The target is an exonuclease domain-containing protein from Agaricomycetidae.

Target sequence, possibly a single domain: MATPAPLNFQLGPIVWVDCEMTGLDPKKDKLLEIAILITNGNLELVDDGLEFVIKADKSALENMDEWCTTQHGQSGLTRACLASPYTKDYVSNAVLQYIKKWVPEQRTGVLAGNSVHVDRTFLSAEMPEVVDWLHYRYV

Starting minibinder sequence: MRRYSRLLAKLRLFLPILRAAAAKYPGIPPPFPDDDAFKRLTAMVSEASELFDEAEARIERERQ

Folding the sequences together gives this model.
């Protein structure tokens, strides 16, 4: 099987995203983790995907509500965010370059995921270059 | 330690659910996003999301 090639508009590139945050208010809450899978329109993956835990300030993690504090504490995400070497700006650029590798034409890839409008709002606030690279429609 | 890497694994579990849902929406033709193709993609993703949420809720009940 030949190595997958980058996806053009005709192949229907879809950028699947899931994020974890400190809460649900994009004005005050921060991204903690991002995962990306890329498929064509037939849901065929281009590779194994991309994932980062994003370094978070201790204060942001301490200001989470009880539900988030419990969930992220139990999952180990809080500790992973404190220890992560990857800043938000580093992750934003790495994600952008990963998307450009597979979707080199601007405004071609469709952002998608479970309740992706929430994820997109956080991405617009913290990683606007990623959103600007993608199509304006999302699912 | 491995627990914090769960997000990509979670997203990967979404994909087989999407493919099962896509059987009801045969071949969403690119290029996206024209209105008809986009509406079908939206319907497919919505159904997959509901199925995924149901699966997660069942797993959580069984863990309790």
């Amino acid at each position: 099987m030949a190595t997958p090639a980058p996806l053009n508009f005709q192949l229907g590139p879809i950028v699947w995203v899931d994020c974890e945050m400190t809460g649900l208010d994009p004005k005050k809450d921060k991204l903690l983790e991002i995962a990306i899978l890329i498929t064509n329109g037939n849901l065929e993956l281009v590779d194994d995907g991309l994932e980062f835990v994003i370094k978070a300030d201790k204060s942001a993690l301490e200001n989470m509500d009880e539900w988030c504090t419990t969930q992220h504490g139990q999952s180990g995400l809080t500790r992973a965010c404190l220890a992560s070497p990857y800043t938000k700006d580093y992750v934003s650029n790495a994600v952008l370059q990963y998307i450009k590798k597979w979707v080199p034409e601007q405004r071609t890839g469709v952002l998608a995921g479970n309740s992706v409008h929430v994820d997109r709002t956080f991405l617009s606030a913290e990683m606007p270059e990623v959103v600007d690279w993608l199509h304006y429609r999302y699912v | 330690m491995r627990r914090y890497s769960r997000l990509l694994a979670k997203l990967r579990l979404f994909l087989p659910i999407l493919r099962a849902a896509a059987a009801k929406y045969p071949g969403i033709p690119p290029p996206f996003p024209d209105d008809d193709a986009f509406k079908r993609l939206t319907a497919m993703v919505s159904e997959a999301s509901e199925l995924f949420d149901e699966a997660e809720a069942r797993i959580e009940r069984e863990r309790q």

Every structure and effect on binding here is a model's prediction, plausible but never measured.

## Mutant 1

With K10Y and S49Q, predicted affinity fell, and the starting design remained the reference, our best design so far. Lys10, in the binder's first helix, had formed a salt bridge with target Asp18; tyrosine still touched that acid but offered no countercharge. In the second helix, Gln49 gained a hydrogen bond to target Asn114 while binder Asp53 lost its own. The missing charge pair was a plausible cause.

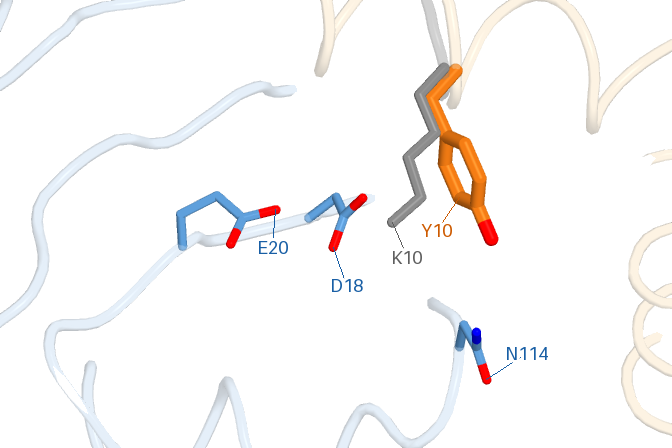
K10Y, with the old side chain gray, the new one orange, and target Asp18, Glu20 and Asn114 blue. Each close-up shows one of several predicted models, with close polar atoms joined by dashes; the text counts only contacts that most of the models share.

## Mutant 2

D35E and F38W, both in the second helix, were predicted to boost binding. Glu35 preserved the salt bridge to target Arg137. Trp38 kept phenylalanine's contacts with target Arg137, Tyr138 and Val139 and also reached Val110. The larger ring may have buried more surface, though neither replacement was tested alone. This mutant became the reference.

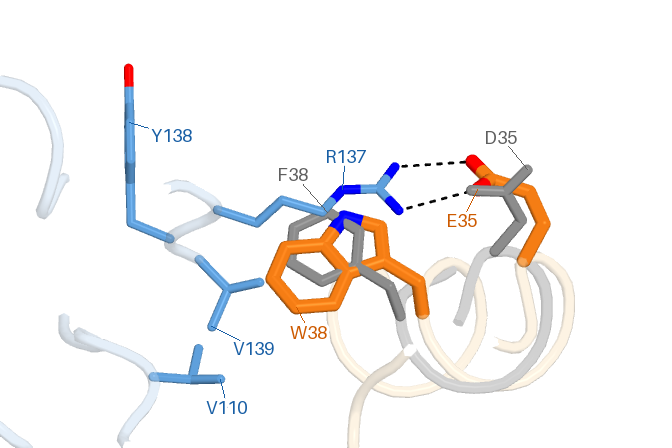
F38W and D35E beside target Val110, Arg137, Tyr138 and Val139.

## Mutant 3

The combination of L7M, R12K, F14L and L18F underperformed badly in silico and was dropped. In the reference, Leu7 lay against target Asp18 to Glu20 and Glu33 to Ala35, Arg12 hydrogen-bonded to the backbone of target Asp48, and Phe14 and Leu18 shared target Trp16. Each replacement was chemically modest, but together they may have spoiled the first helix's fit. The mutant could not be placed reliably, leaving its contacts unknown.

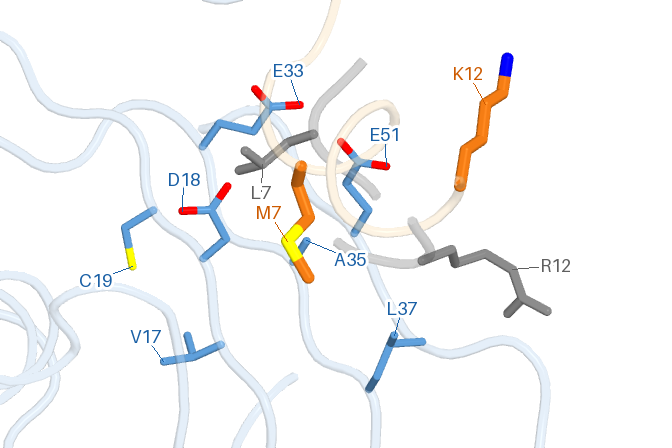
L7M and R12K near target Asp18, Glu33, Ala35, Leu37 and Glu51.

## Mutant 4

Predicted affinity was far lower with Y4L, L15W, R19N and E35D, so the reference stood. Binder Tyr4 had hydrogen-bonded to target Glu33, and binder Arg19 to the backbone of target Leu43. Binder Leu15 had nestled among target Trp16, Leu37, Thr39 and Leu45, where tryptophan might be too bulky. No trustworthy complex emerged to check that idea.

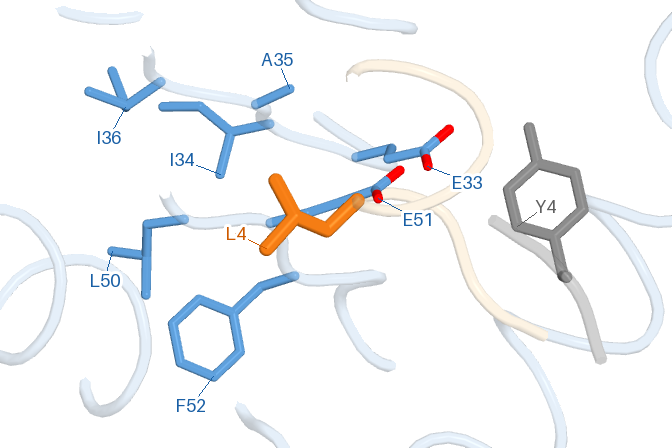
Y4L, overlaid on the earlier design's pose, near target Glu33, Ala35, Glu51 and Phe52.

## Mutant 5

Pairing L7R with E35D gave a mutant inferior by the score, and it was set aside. Arg7 formed salt bridges with target Asp18 and Glu20 but gave up leucine's contacts with Cys19, Ile34 and Ala35. Binder Tyr4 also lost its hydrogen bond to target Glu33, while Asp35 still paired with target Arg137. The cost could have come from the disturbance around Tyr4 or from the shorter acid, so arginine itself could not be judged.

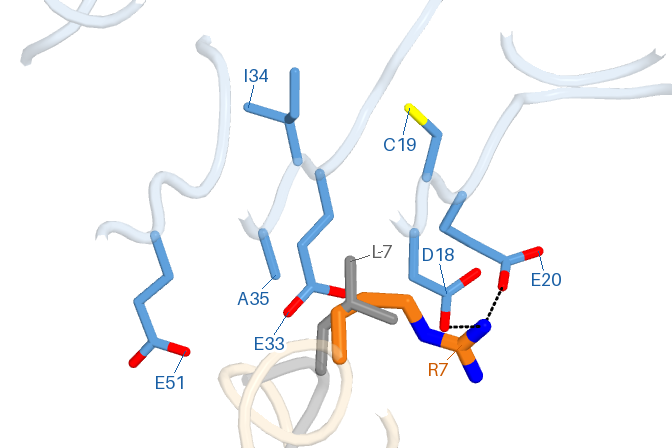
L7R among target Asp18, Cys19, Glu20, Glu33 and Ala35.

## Mutant 6

W38D and S49N were predicted to diminish binding sharply, and neither was kept. Trp38 had covered target Val110, Arg137, Tyr138 and Val139, and Ser49 had hydrogen-bonded to target Asn114. The new arrangement was too uncertain to read. A small, charged aspartate would presumably be a poor substitute for a broad ring on that largely nonpolar patch.

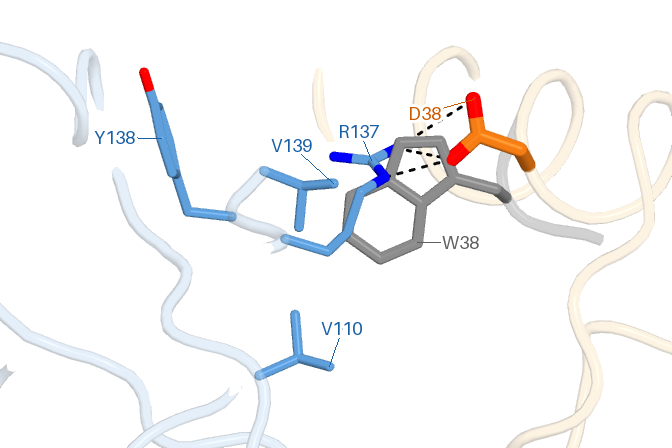
W38D facing target Val110, Arg137, Tyr138 and Val139.

## Mutant 7

Next came L11Y, L41A, V45T and S49P, and predicted affinity fell steeply, leaving the reference unchanged. Leu11 had fitted against two target strands, at Trp16 to Asp18 and Ala35 to Leu37, while Leu41 and Val45 met target Val139. Without a dependable model of the complex, several explanations remained open: tyrosine might crowd the strands, alanine and threonine offer less hydrophobic surface, and proline might disrupt the second helix.

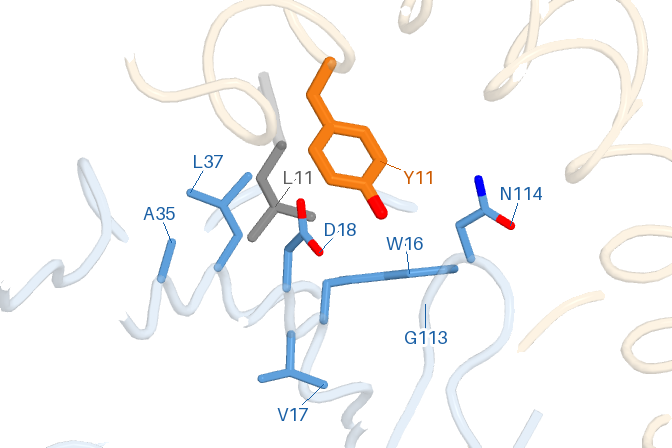
L11Y, overlaid on the earlier design's pose, near target Trp16, Val17, Asp18, Ala35 and Leu37.

## Mutant 8

With A22K and D53N, predicted affinity rose, and both replacements entered the reference. Ala22 in the first helix had only grazed target Leu43, whereas the longer lysine lay against both Asn42 and Leu43. Asn53 retained the hydrogen bond to target Asn114 while shedding a negative charge. Either the added reach or the neutral amide could have helped.

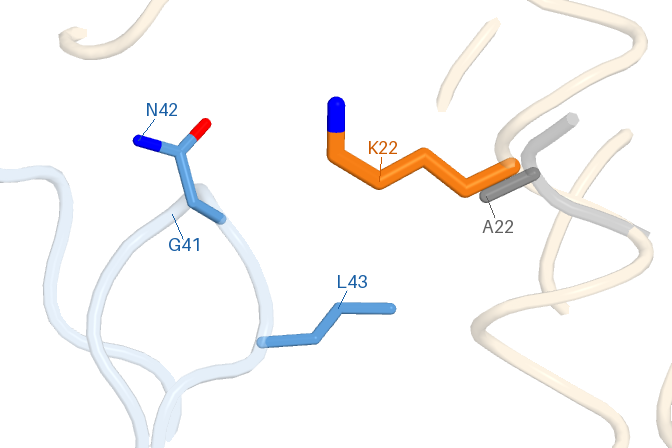
A22K alongside target Gly41, Asn42 and Leu43.

## Mutant 9

The mutant carrying P30K and S49Q was far inferior by the score and was discarded. Pro30, in the loop between the binder's helices, had rested on target Leu11 and Gly41; lysine found no lasting partner. Gln49 added a hydrogen bond to the backbone of target Gly113. Losing proline's fit and rigidity may have hurt, although glutamine at 49 had also appeared in an earlier losing mutant.

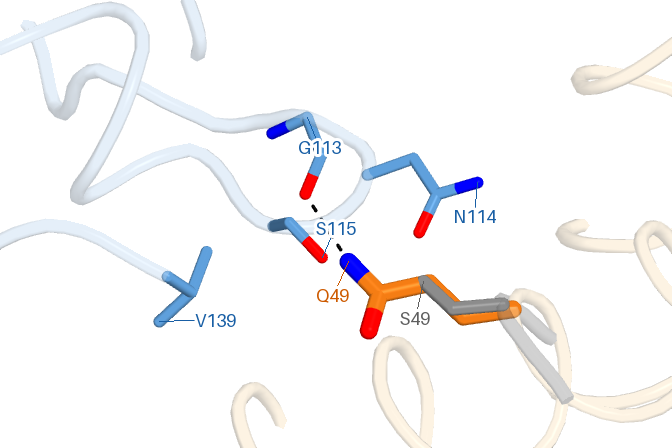
S49Q near target Gly113, Asn114, Ser115 and Val139.

## Mutant 10

Y4F, R12E, F14L and L18A together gave much lower predicted affinity and were not retained. Of tyrosine's target contacts, Phe4 kept only Val53. Glu12 lost arginine's hydrogen bond to the backbone of target Asp48 and brought a like charge near that acid. Leu14 still met target Trp16, but Ala18 scarcely reached it. These losses probably added up.

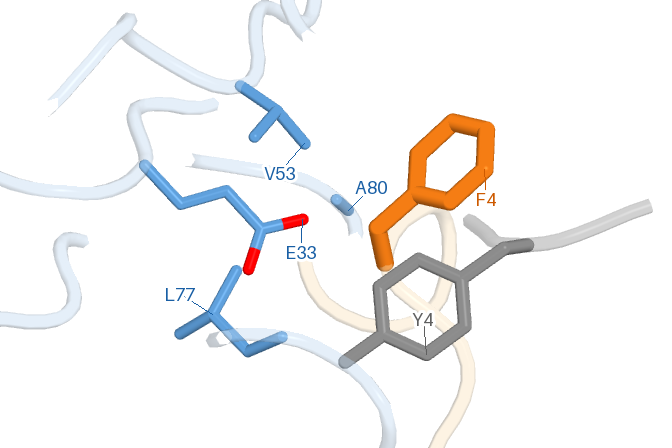
Y4F, with the old binder overlaid on the new pose, near target Glu33, Val53, Leu77 and Ala80.

## Mutant 11

R2K with L7F underperformed in silico, so the reference held. Binder position 2 had no consistent partner before or after. Phe7 covered much the same target surface as leucine but lost the backbone hydrogen bond to target Glu51, and neighboring Leu8 left target Ala35. The ring may have nudged the start of the helix out of place, despite new salt bridges nearby.

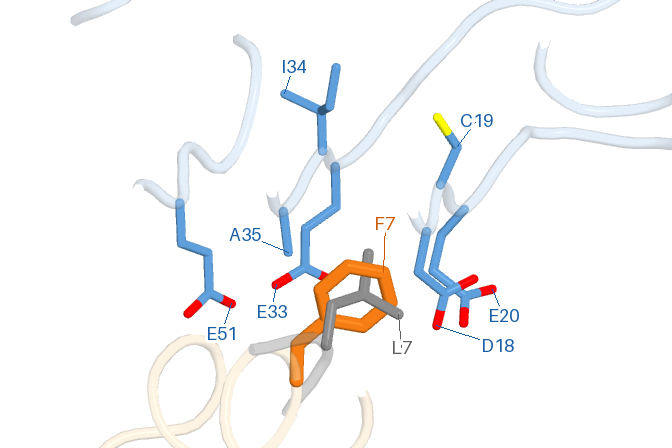
L7F among target Asp18, Glu20, Glu33, Ala35 and Glu51.

## Mutant 12

Predicted affinity fell a long way with Y4F and L7W, and the pair was rejected. Phe4 disengaged from the target, and Trp7 touched only target Glu33 and Glu51, abandoning most of leucine's site. Binder Lys10 also lost its salt bridge to target Asp18. As with phenylalanine, the result suggested that position 7 accommodated a rigid aromatic ring poorly.

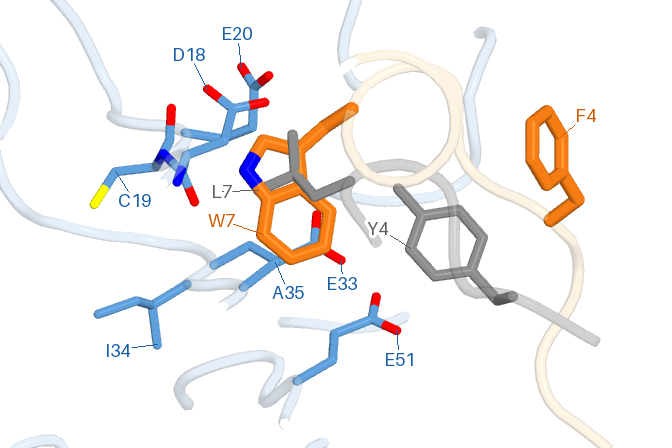
L7W and Y4F with target Asp18, Glu20, Glu33 and Glu51.

## Mutant 13

R19N and V45F were predicted to diminish binding greatly and went no further. Asn19 still touched target Leu43 but no longer hydrogen-bonded to its backbone, and binder Lys22 lost its hold on the same loop. Phe45 kept valine's contacts with target Trp16 and Val139 and added Ala112. That extra contact apparently did not compensate, and the ring's bulk may itself have shifted the binder.

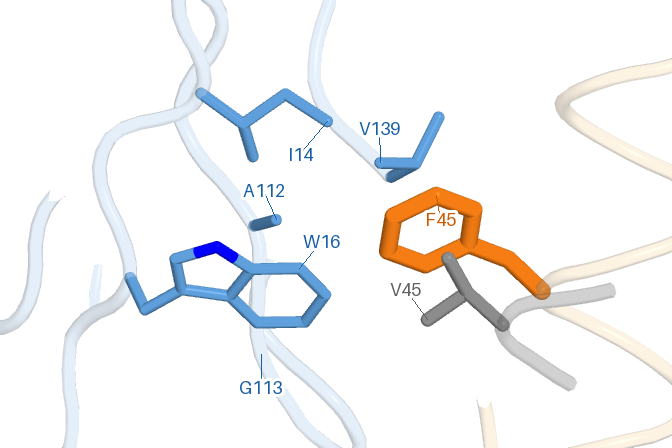
V45F near target Ile14, Trp16, Ala112 and Val139.

## Mutant 14

With L11M, E35D, L41A and V45I, predicted affinity was much lower, and the reference stayed. Met11, Asp35 and Ile45 all kept their predecessors' partners, while Ala41 almost lost touch with target Val139. Shortening that side chain may have left a hydrophobic gap, but the contacts did not fully explain so large a fall.

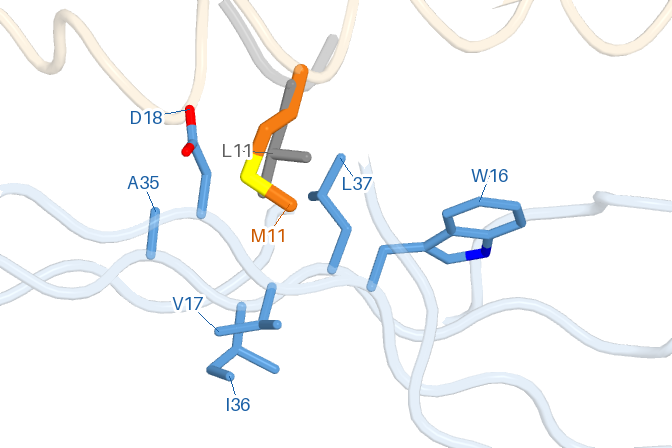
L11M against target Trp16, Val17, Asp18, Ala35, Ile36 and Leu37.

## Mutant 15

The R12K and L41R mutant strongly underperformed in silico and was also dropped. Lys12 reproduced arginine's contact with target Leu37 and its hydrogen bond to the Asp48 backbone. Arg41, however, left target Val139 and merely brushed Ile14 and Val110. Putting a charge among those nonpolar side chains seemed the likelier problem.

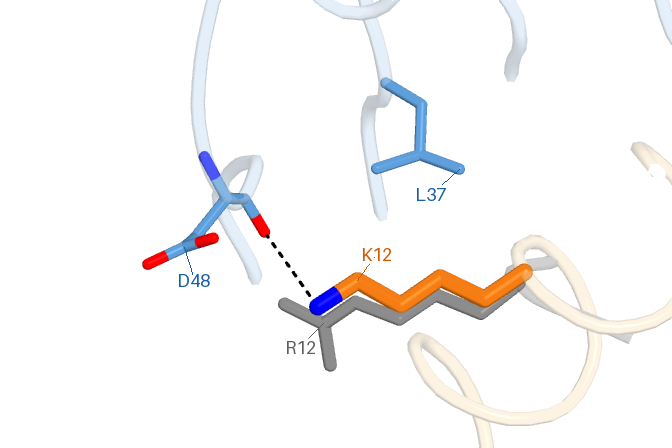
R12K beside target Leu37 and Asp48.

## Mutant 16

Y4G, L7R, K10R and P29M together were superior by the score and formed the new reference. Arg7 made salt bridges to target Asp18 and Glu20, while Arg10 kept lysine's bridge to Asp18 and added close packing. Gly4 surrendered tyrosine's contacts, and Met29 only skimmed the target.

The arginines plausibly suited this acidic patch. Why, then, had L7R lost in mutant 5? Removing Tyr4 may have let Arg7 settle, but this mutant also had Arg10, Met29 and Glu35, so the cause remained unresolved.

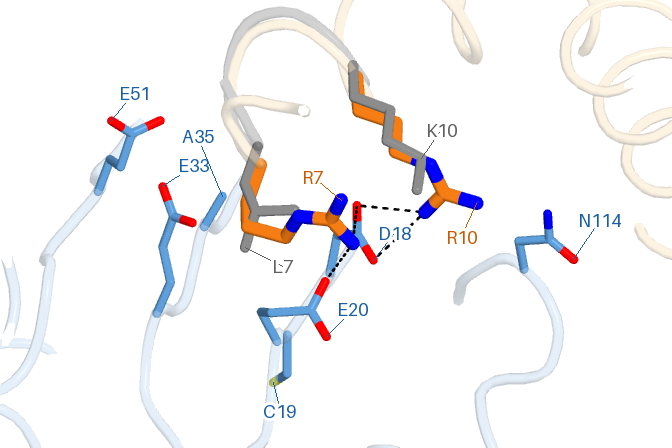
L7R and K10R near target Asp18, Glu20, Glu33 and Asn114.

## Mutant 17

Predicted affinity was higher with the loop replacements S5D and P33D, and both were carried forward. Ser5 had lightly touched target Glu33, whereas Asp5 had no stable partner. Binder Asp33 met target Phe9, which proline had not done in the reference, and binder Pro30 and Pro31 regained contacts with target Gly41 and Phe9, respectively. The connecting loop may have settled more favorably, though it also lost contacts.

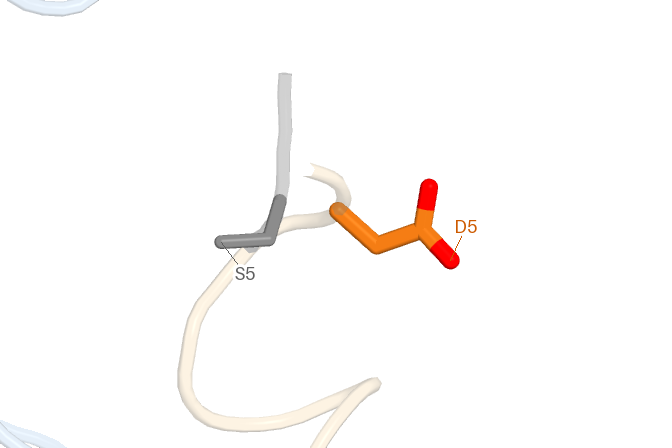
S5D, with no target residue close enough to be drawn.

## Mutant 18

R19Q plus F32P was inferior by the score and was not adopted. Gln19 stayed against target Leu43 but, like asparagine earlier, lacked arginine's hydrogen bond to its backbone. Phe32 had lain across target Gly12, Ile14 and Gly41, and proline sustained none of those contacts. Either loss could account for the result.

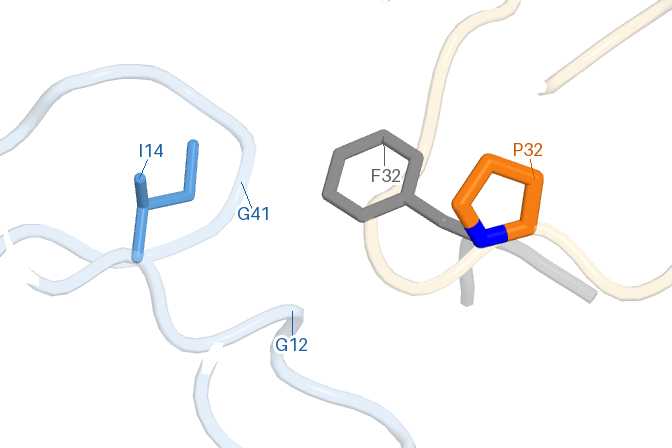
F32P near target Gly12, Ile14 and Gly41.

## Mutant 19

A37Y and S49N, in the second helix, were predicted to diminish binding substantially, so the reference was retained. Tyr37 made only glancing contact with target Val110, where alanine had made none that lasted. Asn49 gained hydrogen bonds to target Asn114 and the Gly113 backbone, while binder Phe14 lost contact with Asn114. The contacts offered no clear explanation for the size of the drop.

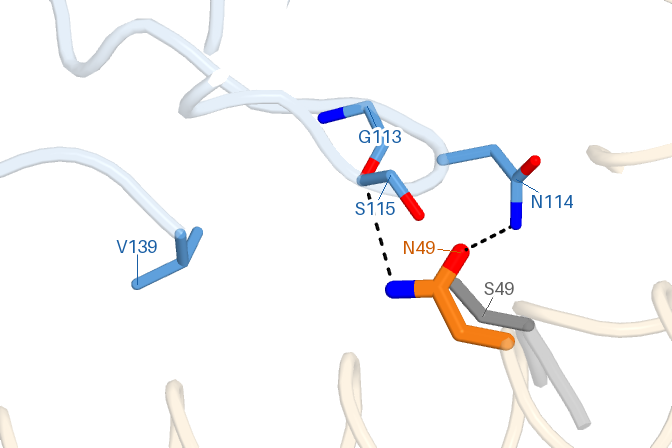
S49N beside target Gly113, Asn114, Ser115 and Val139.

## What the target wants

The best design overall was mutant 17, with predicted affinity far higher than at the start and a confidently modelled interface. It carried Y4G, S5D, L7R, K10R, A22K, P29M, P33D, D35E, F38W and D53N.

Its sequence: MRRGDRRLARLRLFLPILRAAKAKYPGIMPPFDDEDAWKRLTAMVSEASELFNEAEARIERERQ

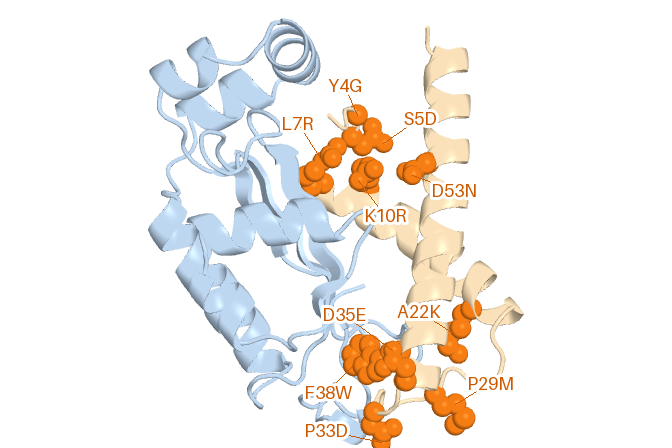
The whole final complex, with the target pale blue, the binder pale orange and side chains that differ from the start as orange spheres.

Because replacements always came in groups, preferences at single positions are inferences. Along the first helix, the predictions favored arginines at binder positions 7 and 10 facing the target's Asp18 and Glu20 patch, at least alongside Gly4. They favored keeping a hydrophobic center, with binder Leu11, Phe14 and Leu18 around target Trp16. Long, basic side chains suited positions 12, 19 and 22, the first reaching target Asp48 and the others target Leu43.

In the connecting loop, the better designs kept Pro30 and Phe32 against the target surface around Gly41. In the second helix, they paired Glu35 with target Arg137, laid Trp38 on target Val110, kept nonpolar Leu41 and Val45 against target Val139, and offered Asn53 to target Asn114.

The predictions argued against aromatic rings at binder positions 7, 10 and 11, shorter amides at 19, and small or charged side chains at 38 and 41. They also favored leaving Ser49 alone: every mutant that replaced it had lower predicted affinity, even when the new side chain made additional hydrogen bonds.